User: The target is an antibiotic biosynthesis monooxygenase from the Terrabacteria group: MGFRRAPLNDLYTHGRWVVKEGAQEKLRAAWQEFAEWTSENVPGAIPGQARLLEDLDDPRVFYSFGPWESLEAIAAWRANPGFQERIGRIREVLDSVETHTLRTVVAR

The starting binder is a nanobody, with both chains numbered sequentially: QVQLVESGGGLVRTGGSLRLSCAASGSSFSLEDMKWYRQAPGLQREWIATISMIGEAEYASSVEGRFTGSRENEETVYLYLNNLEPEDTAVYYCEVYDVFFDKTYWGQGTQVTVSS

A model of the two together, with the target as the first chain:
């Protein structure tokens, strides 16, 4: 009965966020609000599993990933007016961001 | 930064066909809608097609039925130009809007010339 692994997600959005000096808390707060809004307002976001991780080797770098049910859900997320509003606020505290859309190819 | 490179243009006779491609690259590129525009001499740049991130295509009425867009992968789209007319002579550009930086990127364009 412990035979099942945790549910495996197929699709992820991923970001590498480089904050402006001293803006770590601002990014955390804005990203948290963005993730909560996403979970509540965007069909096909998988709730409770999005993560923002800090890079322990570089205090200005954060990594995020969030699982999704489908590419259609990701497209709807990016097209939502609420996305632009929140990304605009997050962008103000960044030096750069790099994003990817990823599919699981190995899971254990 | 996103970098876009168009290719596949050339000289073709009326009624001929070409395949254009647009390849995206860059440290911030992710799966996005990719759009085709064209600009004939002396005219404004004209939207002609959008290939969505999920591979669906929309077309301007001026080219619908003659042009077909498709997505090869996350970075590459094609535009098939069929039944070309002299009025299709233009520089063809691809365009990506980066939603994270609210920034539009253009390629340098590829020339299509349709002779009588």
């Amino acid at each position: 009965m412990g035979f099942r692994r945790a549910p495996l997600n197929d699709l992820y959005t991923h970001g590498r966020w480089v904050v402006k000096e001293g803006a770590q808390e601002k990014l955390r707060a804005a990203w948290q609000e963005f993730a909560e809004w996403t979970s509540e307002n965007v069909p096909g976001a998988i709730p409770g599993q999005a993560r923002l991780l800090e890079d322990l080797d570089d205090p200005r770098v954060f990594y995020s990933f969030g699982p999704w049910e489908s590419l259609e859900a990701i497209a709807a997320w990016r097209a939502n007016p609420g996305f632009q509003e929140r990304i605009g606020r997050i962008r103000e505290v960044l030096d750069s961001v790099e994003t990817h859309t990823l599919r699981t190819v190995v899971a254990r | 930064q996103v970098q876009l490179v168009e290719s596949g243009g050339g000289l073709v006779r009326t009624g001929g066909s070409l395949r254009l491609s647009c390849a995206a690259s860059g440290s911030s590129f992710s799966l996005e809608d990719m759009k085709w525009y064209r600009q004939a001499p002396g005219l404004q740049r004209e939207w002609i097609a959008t290939i969505s991130m999920i591979g669906e295509a929309e077309y301007a009425s001026s080219v619908e039925g003659r042009f077909t867009g498709s997505r090869e992968n996350e970075e590459t789209v094609y535009l098939y130009l069929n039944n070309l007319e002299p009025e299709d002579t233009a520089v063809y550009y691809c365009e990506v809007y980066d939603v994270f930086f609210d920034k539009t990127y253009w390629g340098q364009g590829t020339q299509v010339t349709v002779s009588s």

All structures and binding outcomes here are computed, and none has been measured.

Binder F29 only grazes target T99 and H100. Is F29V enhancing, neutral or detrimental for affinity?

Expert: Detrimental, by prediction. The variant has no reliable pose. Such light contact hardly explains that, though the ring may support the CDR1 loop.

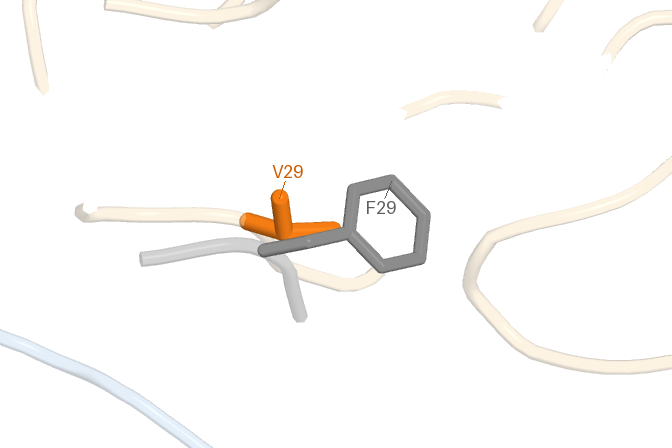
F29V, old side chain gray and new orange, with no target residue (blue in other close-ups) near enough to draw. Here and below, any dashes link polar atoms that lie close in one sampled model; some don't hold up in repeat predictions, and the text doesn't count them.

User: Binder M53, in CDR2, rests against target helix residues I74 and A75. Should M53Q be considered a gain-of-binding variant?

Expert: No, it is predicted to lose binding. No convincing complex emerges, perhaps because a polar amide suits this hydrophobic patch poorly.

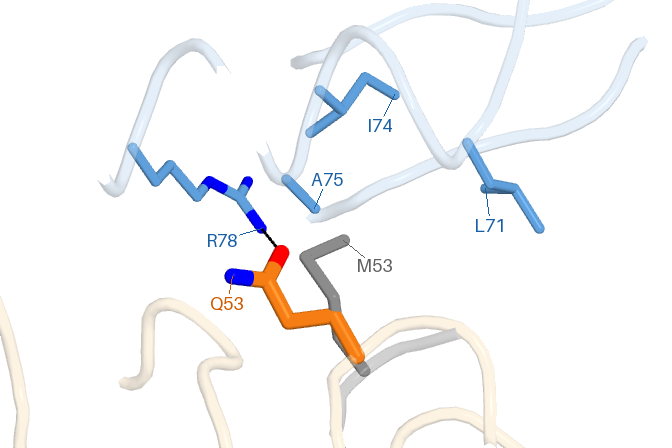
M53Q with target L71, I74, A75 and R78.

User: Binder Y97, in CDR3, just brushes target Q84. Tell me if Y97H compromises binding.

Expert: Yes, predicted binding is compromised, so the starting design remains the reference, the best so far. The pose becomes uncertain, which that faint contact doesn't explain.

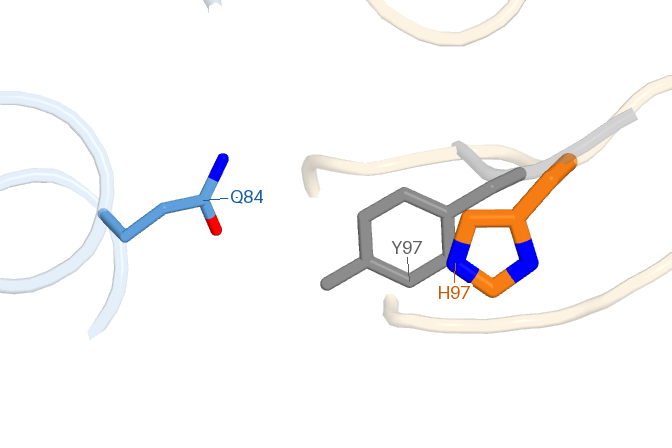
Y97H with target Q84.

User: Binder F101, in CDR3, lies against target R91 and V97. How would you classify F101N?

Expert: As enhancing predicted affinity, and it becomes the reference. The asparagine still touches target V97 and hydrogen-bonds to its backbone, suggesting that this strand welcomes a polar partner. Other contacts shift: binder L31 meets target L71, and binder D102 meets target R91. Binder V99 moves its backbone hydrogen bond from target Q84 to R91.

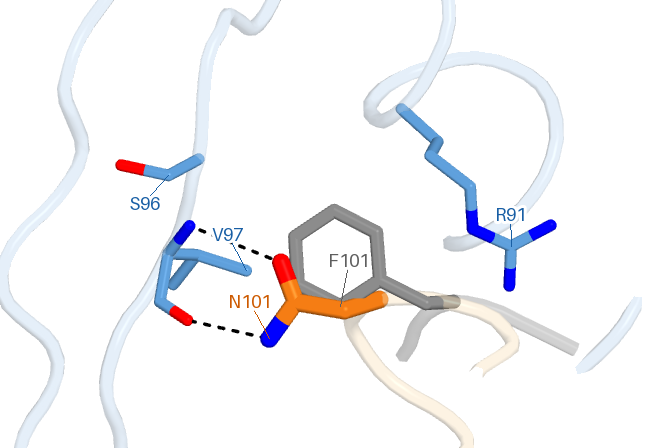
F101N with target R91, S96 and V97.

User: Binder S30, in CDR1, hydrogen-bonds to target T99 and touches target H100. Does S30N gain binding?

Expert: Yes, a gain is predicted, and the swap is carried forward. Asparagine keeps those contacts, packs against target T99, and hydrogen-bonds to the side chain and backbone of target T101. Its longer amide probably reaches polar groups that serine cannot.

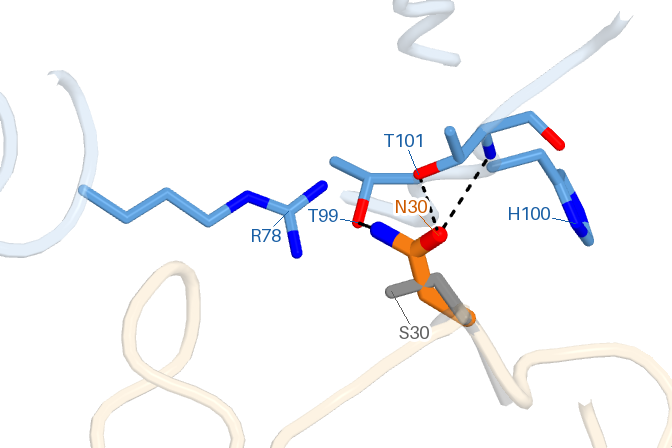
S30N with target R78, T99, H100 and T101.

User: Binder D102, in CDR3, leans on target R91. Does D102W compromise binding?

Expert: It doesn't; it strengthens modelled binding, making F101N+S30N+D102W the reference. Tryptophan lies against target G88 and R91 and hydrogen-bonds to target Q84. Glycine likely leaves room on the helix for the broad ring. Binder V99 also gains contact with target R78 but loses its bond to target R91.

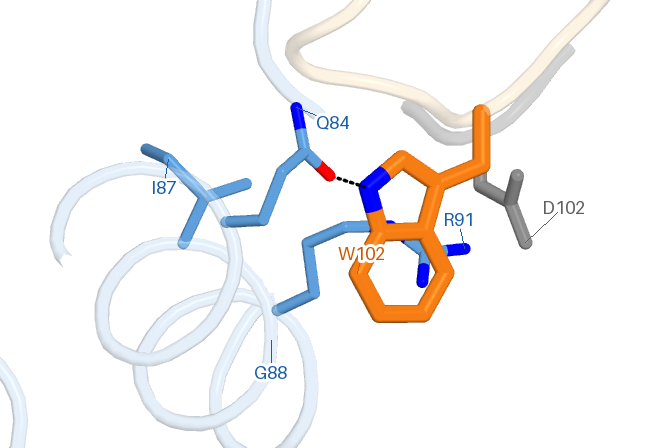
D102W with target Q84, I87, G88 and R91.

User: Binder F100 nestles among target W17, W77, F83, I87 and T99, its backbone hydrogen-bonded to target R91. Classify the effect of F100H.

Expert: Strongly detrimental in the prediction. No dependable pose remains. Histidine is probably too polar for this largely hydrophobic pocket.

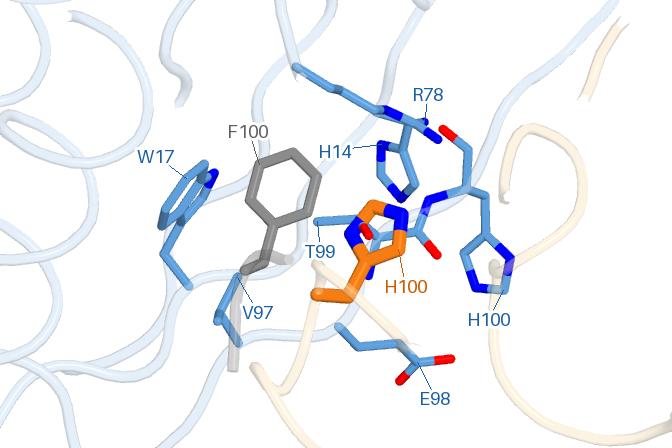
F100H laid onto the reference pose, with target W17, R78, T99 and neighbors.

User: Binder L31 touches target L71 and T101, and its backbone hydrogen-bonds to target R78. Is L31G a gain-of-binding variant?

Expert: No, predicted binding falls sharply. Glycine holds no steady contact, and CDR1's bonds rearrange: binder N30 gains a backbone bond to target R78 but loses a bond to target T101. Leucine likely anchors the loop, whereas glycine loosens it.

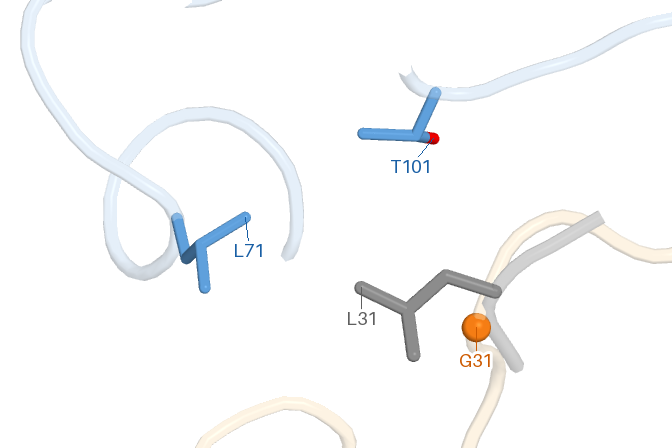
L31G with target L71 and T101.

User: Binder N101 hydrogen-bonds to target V97's backbone and, through its own backbone, to target R91. Tell me if N101D compromises binding.

Expert: Yes, computed binding suffers badly. Aspartate only skims both residues, and binder F100 loses its backbone bond to target R91. Unlike asparagine, aspartate has no side-chain hydrogen-bond donor, which may matter more than its attraction to arginine.

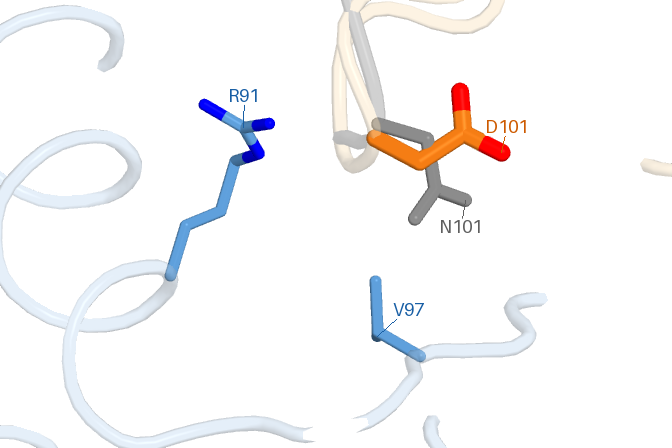
N101D with target R91 and V97.

User: Binder F100 occupies the pocket around target W17 and F83. Is F100Y enhancing, neutral or detrimental?

Expert: It is predicted to be very detrimental. The binder cannot be placed with confidence. Together with the histidine variant, this suggests that the pocket rejects polar groups even on an aromatic ring.

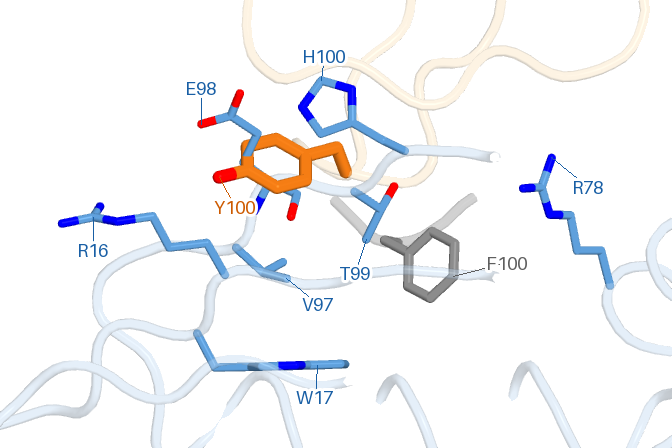
F100Y laid onto the reference pose, with target W17, R78, T99 and neighbors.

User: Binder L31 sits against target L71 and T101. Should L31K count as a gain?

Expert: No, a large loss of binding is expected. Lysine retains that packing but not the backbone bond to target R78, and binder N30 loses its hold on target H100 and T101. A charge beside this hydrophobic spot may unsettle the loop.

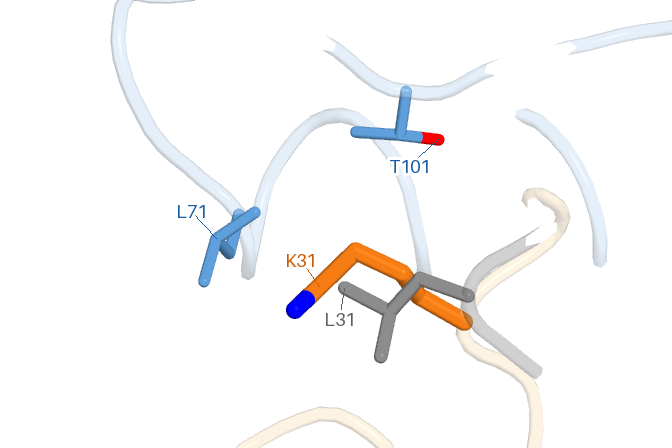
L31K with target L71 and T101.

User: The backbone of binder S27, in CDR1, hydrogen-bonds to target H100. Does S27R compromise binding?

Expert: Yes, severely, in the prediction. Arginine bonds to target T99's backbone instead. Its bulk may fit poorly beside the strand.

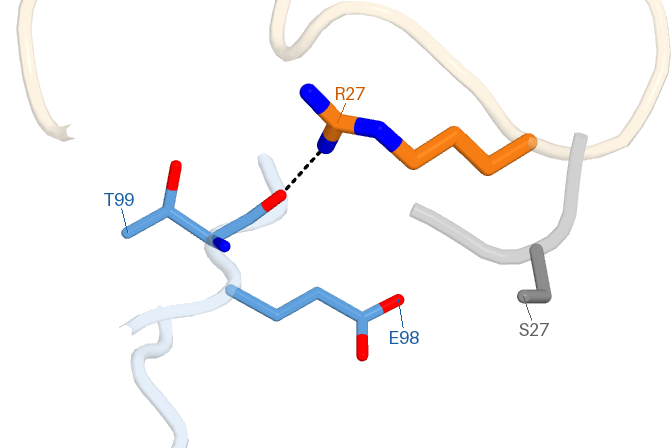
S27R with target E98 and T99.

User: Classify L31Y, which replaces the binder leucine touching target L71 and T101.

Expert: Detrimental to modelled affinity, though less so than glycine or lysine. Tyrosine preserves the packing and the backbone bond to target R78, and binder N30 gains a bond to that arginine. These contacts don't explain the decline; leucine's shape may simply fit better.

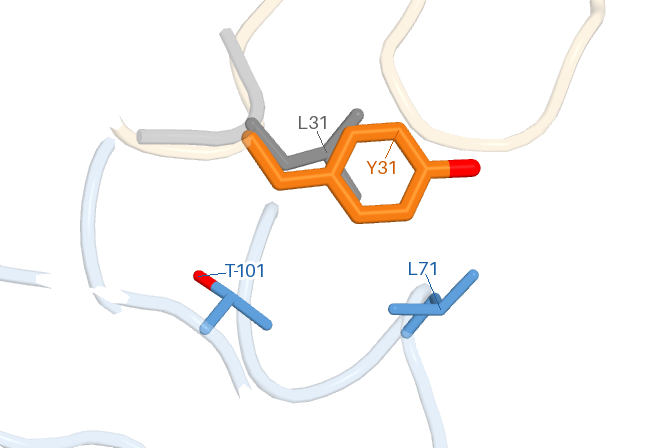
L31Y with target L71 and T101.

User: Back at binder S27, with its backbone bond to target H100, is S27L a gain-of-binding variant?

Expert: No, predicted binding is much weaker. The bond survives, so the contacts offer no explanation. The loop may need a small or polar residue here.

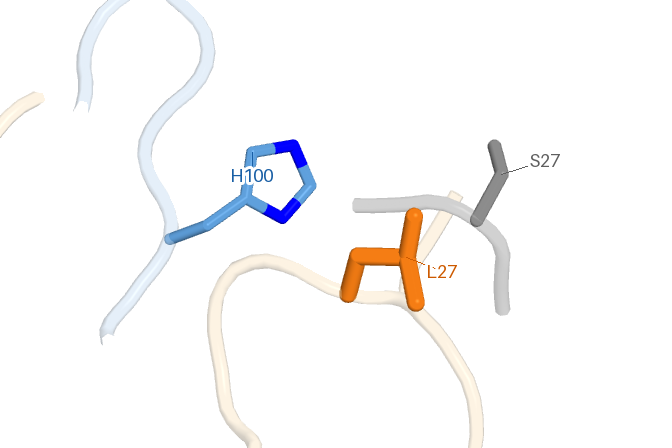
S27L with target H100, the reference laid onto the variant's pose.

User: In the reference, binder F29 hydrogen-bonds through its backbone to target H100. Tell me if F29L compromises binding.

Expert: Yes, computed binding drops steeply. Leucine makes no lasting target contact, binder S27 loses its bond to target H100, and binder W102 loses its bond to target Q84. As with valine, removing the ring may disturb the loop's shape.

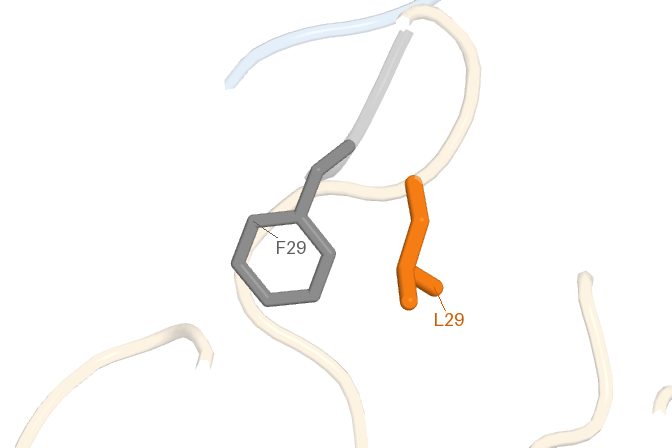
F29L, with no target residue near enough to draw.

User: How would you classify S27I, at the binder serine whose backbone bonds to target H100?

Expert: As highly detrimental to predicted affinity. Isoleucine merely grazes target E98 and H100, while binder F29 and N30 lose contacts along that strand. This again suggests that bulk is unwelcome here.

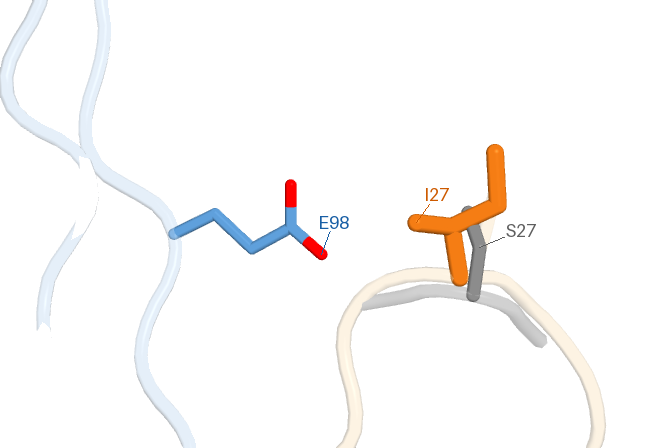
S27I with target E98.

User: Binder V99, in CDR3, presses against target R78 and F83. Does V99W gain binding?

Expert: No, it is predicted to lose a great deal. Tryptophan touches target F83 and Q84 but gives up R78, and binder L31 loses contact with target T101. The large ring may nudge the binder out of position.

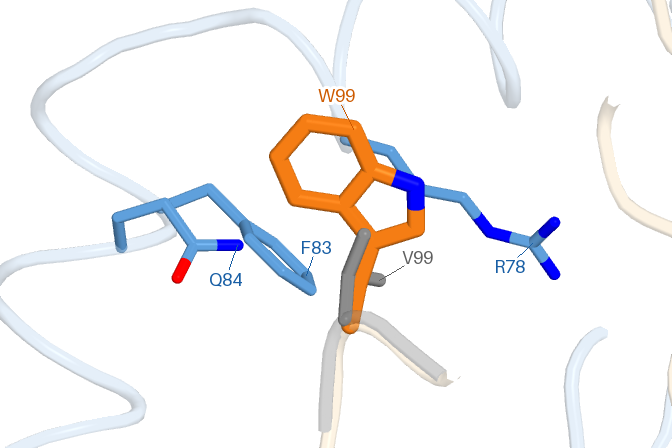
V99W with target R78, F83 and Q84.

User: Which design is best overall?

Expert: The reference carrying S30N+F101N+D102W: QVQLVESGGGLVRTGGSLRLSCAASGSSFNLEDMKWYRQAPGLQREWIATISMIGEAEYASSVEGRFTGSRENEETVYLYLNNLEPEDTAVYYCEVYDVFNWKTYWGQGTQVTVSS

Its predicted binding is far better than the starting design's, with moderate confidence in the interface.

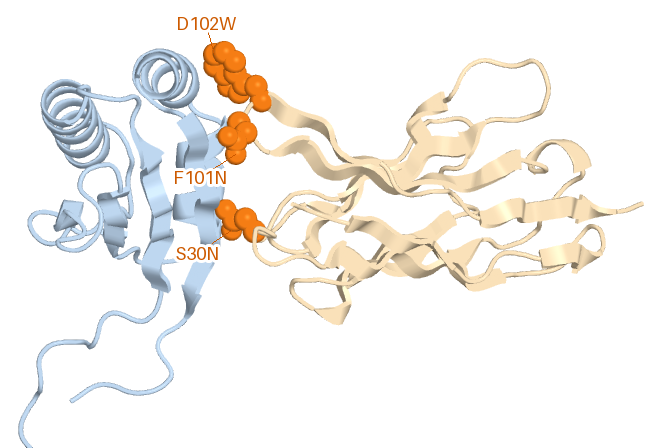
The final complex, target pale blue and binder pale orange, with swapped side chains as orange spheres.

User: What does this target want from a binder?

Expert: The predictions favor hydrophobic packing on its helices and hydrogen bonds along its V97 to T101 strand. For packing, they favor binder F100 in the aromatic pocket, a compact V99 beside it, W102 over target G88 and R91, L31 against target L71, and M53 on target I74 and A75. Along the strand, they favor neutral amides at binder positions 30 and 101, with a small S27 and an aromatic F29 probably shaping CDR1.

On the binder, they argue against polar rings at 100, negative charge at 101, bulk at 27 or 99, glutamine at 53, histidine at 97, and glycine, lysine or tyrosine at 31.